Mutating a minibinder against Agrococcus acetone carboxylase

The surface covered by the binder combined a tryptophan-rich hydrophobic patch, a serine-bearing loop and a group of basic side chains. It belonged to Agrococcus acetone carboxylase, possibly a single domain of the enzyme.

Target sequence: MLDGGSGEARCSASGCGATAAHALHWRNPRIHSADRVKTWAACDEHRETLAAWLRSRGFPVTATAFGETVERIA

Starting binder, 93 residues: SPEISEEDQLDFLFDMFEEFIKEGGSINSLDSFFEEILKEDLFGSLSRRKLRRIFRKFKRKVRRYLRELGSSEESMKKAFSEALKDLKEEYLN

All structures and binding effects here were computed, and none was measured. Each candidate was compared with the parent sequence, the best design up to that point, and its mutations were carried forward only if it improved on that parent.

1. F12I+L42E gave a large predicted loss. In the binder, first-helix Phe12 had lain against target Trp26, Trp53, Arg57 and Phe59, and loop residue Leu42 against Trp53. The candidate could not be placed reliably. A charge beside Trp53 may have been costly, but the mutations were not separated.

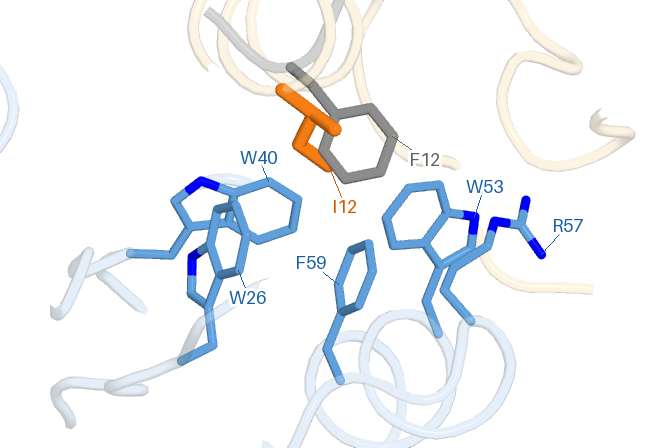
F12I near target Trp26, Trp53, Arg57 and Phe59, with the old side chain gray, the new one orange and target residues blue. In every panel, a dashed line is a polar contact in that particular model; the text counts only contacts that most of the models share.

2. D11K+E23Y+L42F brought a large predicted loss, with no dependable model of the complex. The binder gave up the acids that had paired with target Lys38 and Arg30, and Lys11 might have repelled Lys38. The effect of a bulkier residue 42 beside target Trp53 remained unknown.

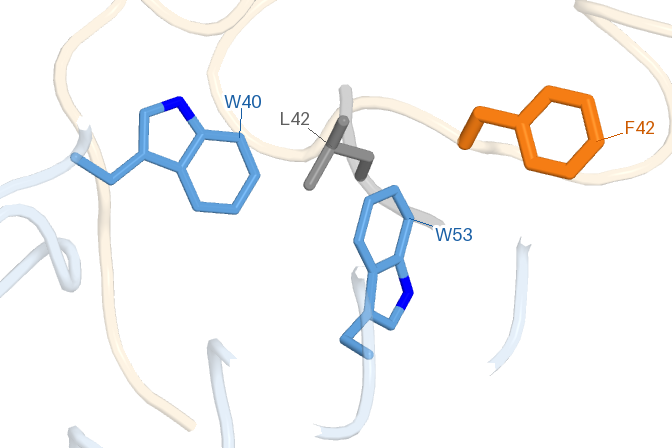
L42F, overlaid on the parent's pose, near target Trp40 and Trp53.

3. E18L+N93Q produced a large predicted loss. Binder Leu18 still touched target Ile31 but could not form glutamate's salt bridge to Arg36, and binder Lys22 lost its hydrogen bond to the target's Arg30 backbone. Terminal residue 93 made no lasting contact, so position 18 was the likelier cause.

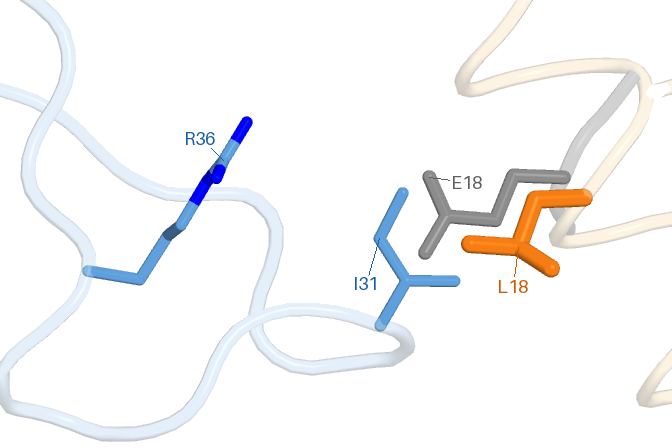
E18L beside target Ile31 and Arg36.

4. For I4V+D15L+L92R, the predicted loss was large, and the binder's placement was uncertain. Valine shortened a side chain that had met target Ser12 and Trp40. Leucine could reproduce neither binder Asp15's hydrogen bond to target His32 nor its salt bridge to Lys38. Residue 92 had no stable contact to lose.

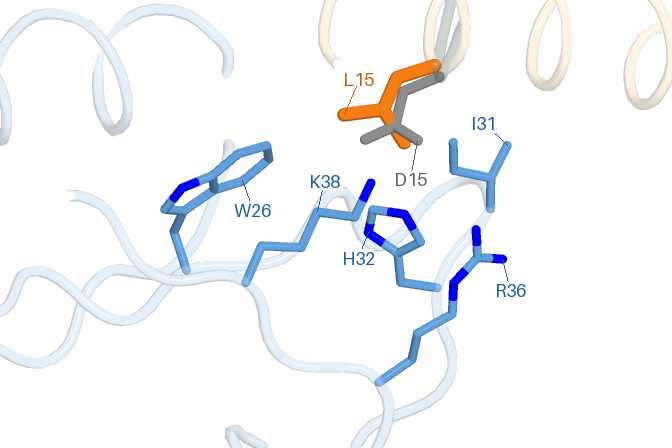
D15L, overlaid on the parent's pose, near target Ile31, His32 and Lys38.

5. E3D+K22I+S45V led to a large predicted loss. Binder Asp3 kept the backbone hydrogen bond to target Ser14, which residue 45 still only grazed. Binder Ile22 stayed against target Ile31 but lacked lysine's hydrogen bond to the Arg30 backbone, a possible cost. Binder Phe12 also lost contact with target Arg57.

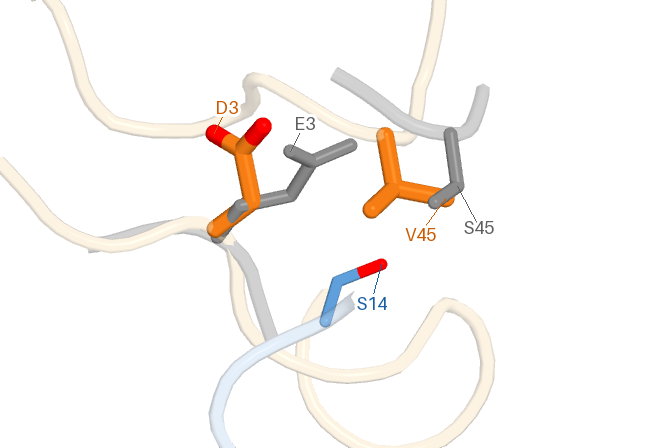
E3D and S45V around target Ser14.

6. D8A+F12I+N93Q gave a predicted gain and became the parent sequence. Binder Ala8 remained against target Trp40, while Ile12 exchanged Arg57 and Phe59 for Trp40, keeping Trp26 and Trp53. Binder Ile4 reached target Trp53 and Asp11 hydrogen-bonded to Trp40, although Pro2 and Glu3 lost some packing. Residue 93 stayed uninvolved. Smaller side chains may have seated the helix better among the tryptophans, and candidate 1's loss now pointed toward L42E.

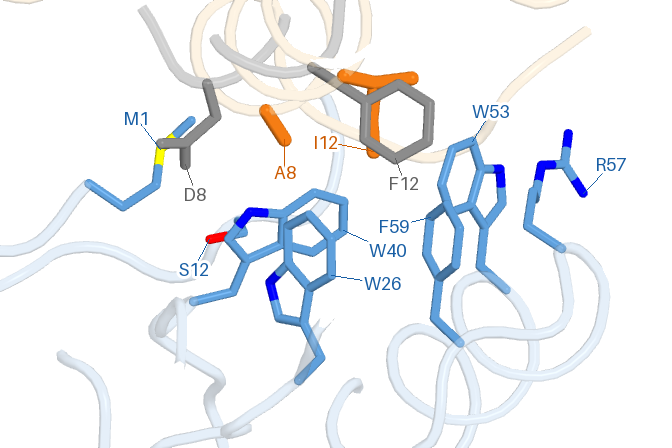
F12I and D8A among target Trp26, Trp40, Trp53, Arg57 and Phe59.

7. D11E+I12V caused a large predicted loss. The longer binder Glu11 kept the hydrogen bond to target Trp40 but lost the Lys38 salt bridge, and the shorter Val12 no longer reached Trp53. Both positions seemed sensitive to length, though either could have been responsible.

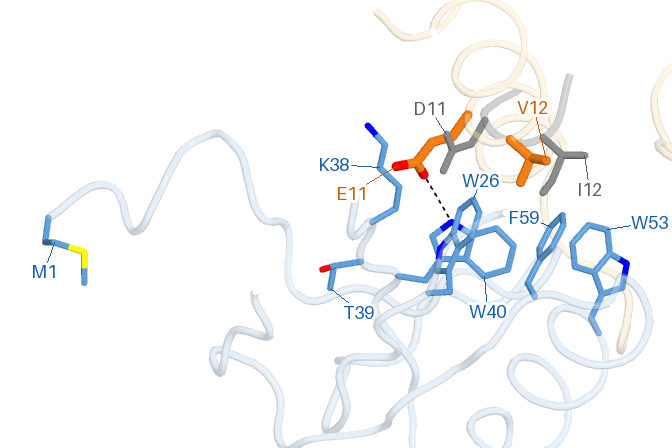
I12V and D11E near target Trp26, Lys38, Trp40 and Trp53.

8. With I4M+E19M came a large predicted loss. Binder Met4 retained target Trp40 and Trp53. Met19, in the first helix, still lay against target Arg30 and Ile31, but its neutral side chain forfeited the Arg30 salt bridge, the clearest candidate for a cause.

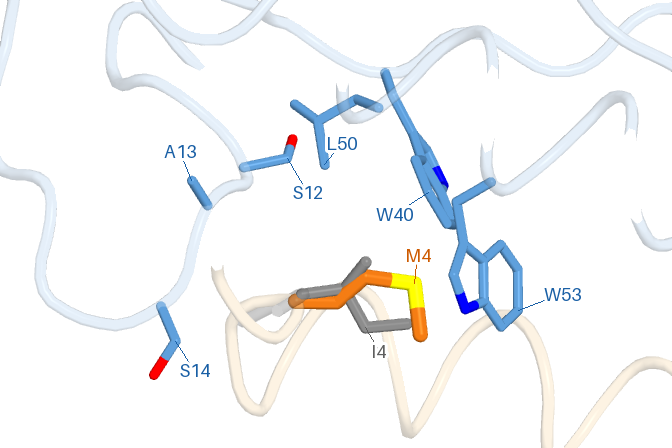
I4M beside target Trp40 and Trp53.

9. E18Q+E19D resulted in a large predicted loss. Binder Asp19 preserved the salt bridge to target Arg30, whereas neutral Gln18 lost the one to Arg36. Both still touched Ile31. As in candidate 3, an acid seemed to suit position 18, although shortening residue 19 may also have mattered.

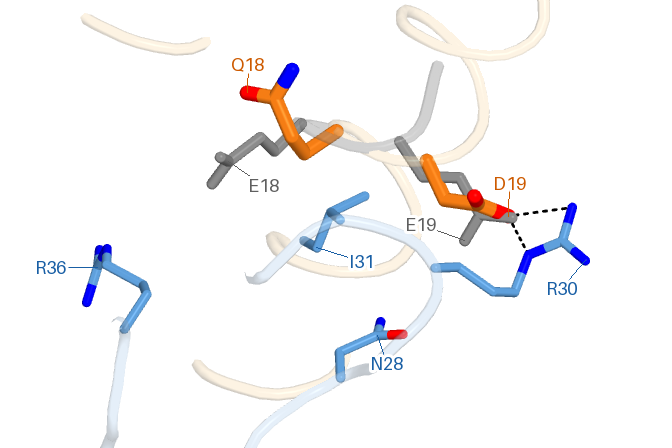
E19D and E18Q near target Arg30, Ile31 and Arg36.

10. A8E+I12M+F43L showed a predicted loss. Binder Glu8 added contact with target Ser12 and a hydrogen bond to Trp40, Met12 reached Phe59, and residue 43 stayed out of the interface. The binder shifted, forming new polar links to target His32, Arg36 and Arg30, but its Asp11 lost the Trp40 hydrogen bond and its Asp15 and Glu18 left Ile31. The longer side chains may have displaced the helix.

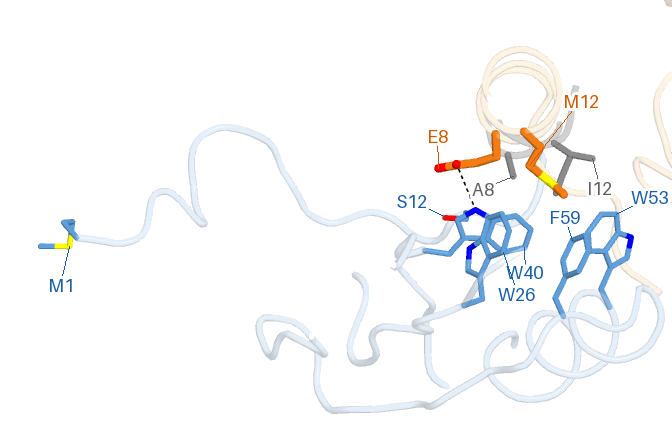
I12M and A8E near target Ser12, Trp40, Trp53 and Phe59.

11. The outcome of E3D+I4L+D15M was a predicted loss. Binder residues 3 and 4 kept their partners. Met15 spread across target Trp26, Asn28, Ile31, His32 and Lys38, and binder Glu18 gained a hydrogen bond to His32. These apparently did not compensate for losing Asp15's salt bridge to target Lys38.

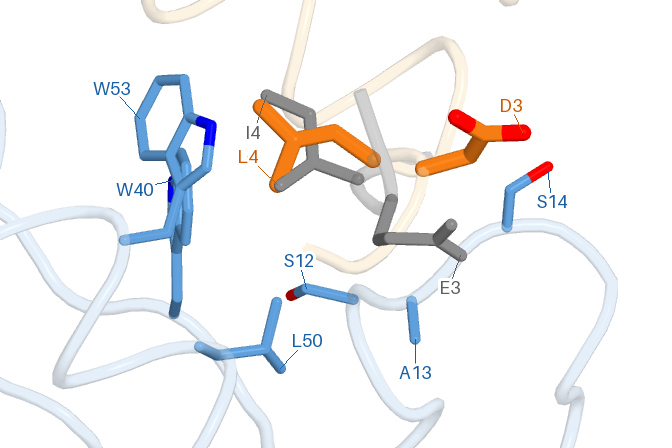
I4L and E3D near target Ser14, Trp40 and Trp53.

12. D11N+D15E+E19A incurred a large predicted loss, and no trustworthy binding arrangement emerged. The mutations neutralized one binder partner of target Lys38, lengthened the other, and removed the acid facing Arg30. Weaker charge complementarity was a plausible explanation.

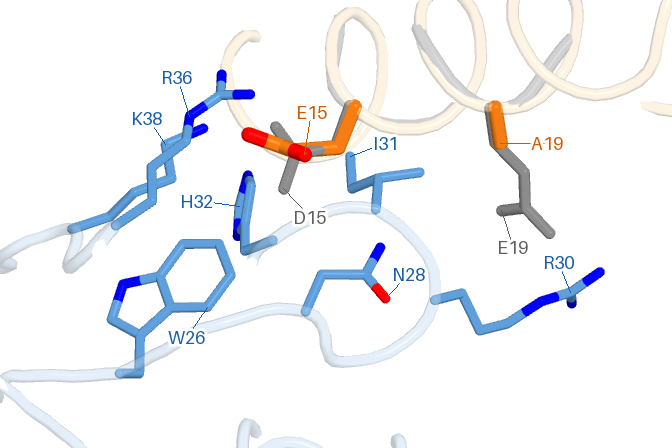
D15E and E19A, overlaid on the parent's pose, near target Arg30, Ile31 and Lys38.

13. P2K+E3D+E18N also gave a large predicted loss, leaving the binder's position unresolved. Lysine put a charge where binder Pro2 had brushed target Trp53, residue 3 was shortened beside Ser14, and asparagine removed the acid facing Arg36. No single mutation could be blamed.

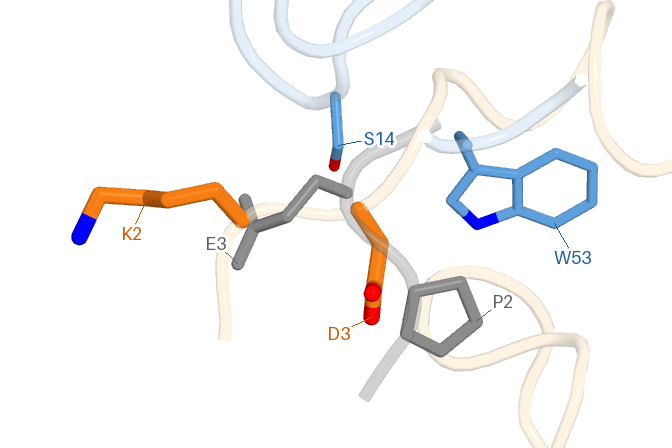
E3D and P2K near target Ser14 and Trp53.

14. I4L+S81D yielded a predicted gain, and both mutations entered the parent sequence. Binder Leu4 met target Trp40 and Trp53 as isoleucine had, while fourth-helix Asp81 made no lasting contact. Binder Asp15 and Glu19 gained hydrogen bonds to target Asn28, and Asp11 settled against Lys38, though Glu18 lost its Arg36 salt bridge. Leucine's shape may have adjusted the helix, but the mutated residues' own contacts did not explain the gain.

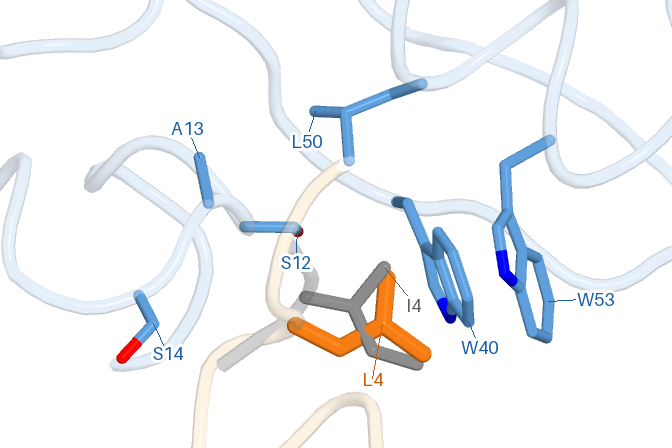
I4L beside target Trp40 and Trp53.

15. S1A+I12L met with a large predicted loss. Binder residue 1 still only skimmed target Trp53, and Leu12 touched the same tryptophans as isoleucine. Binder Asp15 lost its hydrogen bond to target Asn28 and took over Asp11's packing against Lys38. Glu3 regained packing with target Ser14, and Glu18 its bridge to Arg36. Branching at position 12 may have mattered, but these contacts hardly explained so large a loss.

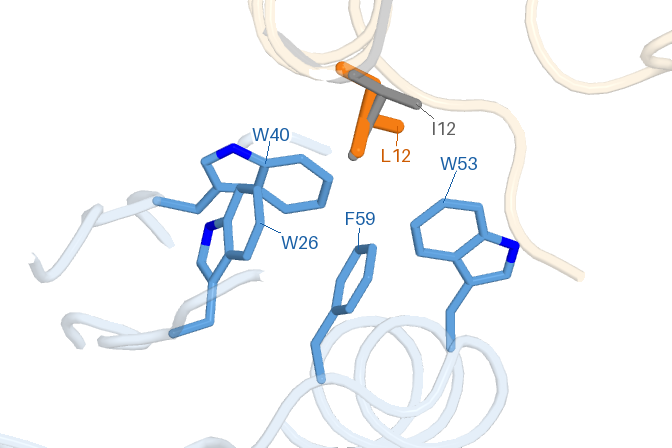
I12L among target Trp26, Trp40, Trp53 and Phe59.

16. P2F+K88R delivered a predicted gain and was carried forward. In the binder's N-terminal loop, Pro2 had touched target Thr49 and Trp53; Phe2 also covered Ala13, His46 and Leu50. Binder Glu3 gained packing against target Ser14. Fourth-helix Arg88 only brought a like charge near target Lys38, so the aromatic ring's wider coverage was the likelier source of the gain.

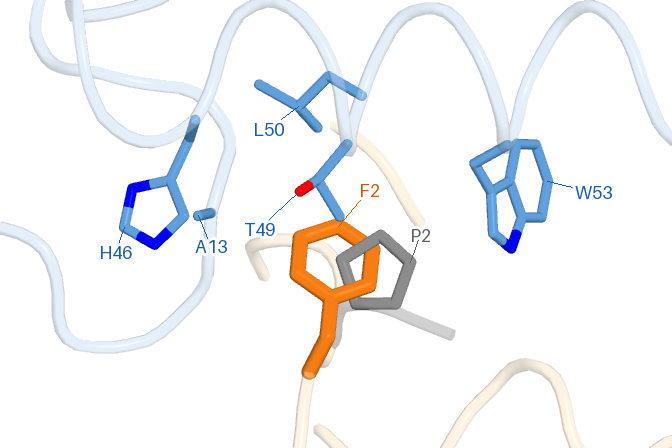
P2F against target Ala13, His46, Thr49, Leu50 and Trp53.

17. E18L+K22E+K77M registered a predicted loss. Binder Leu18 and Glu22 both stayed against target Ile31, but glutamate could not donate lysine's hydrogen bond to that residue's backbone, a possible cause. Binder Ile12 also lost target Trp26, while residue 77 remained outside the interface.

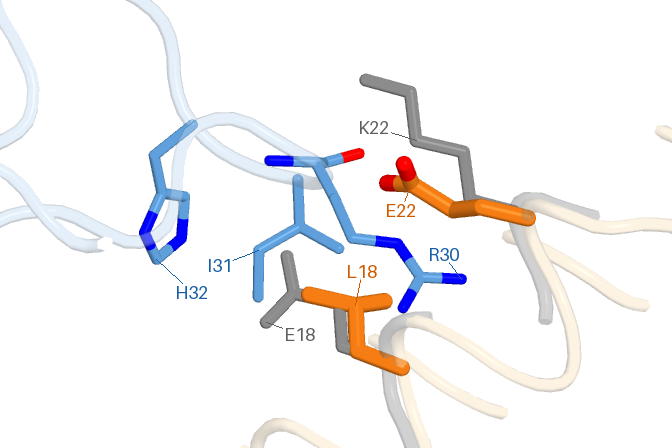
E18L and K22E near target Arg30, Ile31 and His32.

Candidate 16 was the best design overall, a large predicted gain over the start with a confidently modelled interface. It carried P2F+I4L+D8A+F12I+S81D+K88R+N93Q.

Final sequence: SFELSEEAQLDILFDMFEEFIKEGGSINSLDSFFEEILKEDLFGSLSRRKLRRIFRKFKRKVRRYLRELGSSEESMKKAFDEALKDLREEYLQ

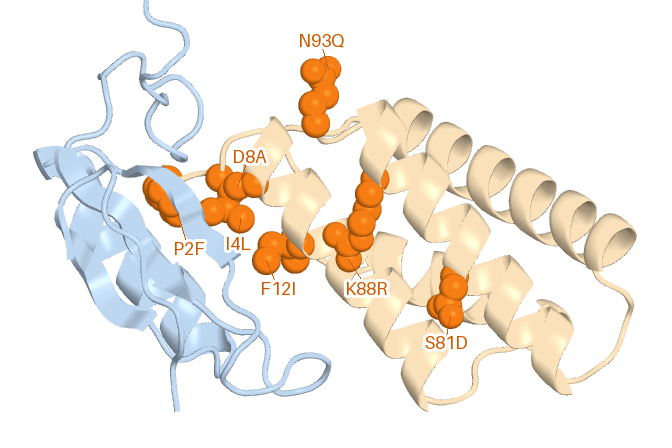
The final complex, with the target pale blue, the binder pale orange and side chains that differ from the start as orange spheres.

The predictions favored a hydrophobic N-terminal region on the binder: aromatic Phe2 over target His46, Thr49, Leu50 and Trp53, Leu4 against Trp40 and Trp53, small Ala8 against Trp40, and Ile12 among Trp26, Trp40 and Trp53. Binder residues 3 and 5 added backbone hydrogen bonds to target Ser14 and Ser12.

Along the binder's first helix, the predictions favored Asp11 and Asp15 facing target Lys38, Glu19 facing Arg30 and Asn28, and Lys22 donating a hydrogen bond to the loop backbone at Ile31. Binder Glu18, also against Ile31, was best retained, although its bridge to target Arg36 was dispensable.

Since mutations always came in groups, the cautions were inferences. The predictions argued against neutralizing or resizing the interface acids, replacing binder Lys22, exchanging Ile12 for valine, leucine or methionine, and placing a charge at binder position 2 or 42 beside target Trp53.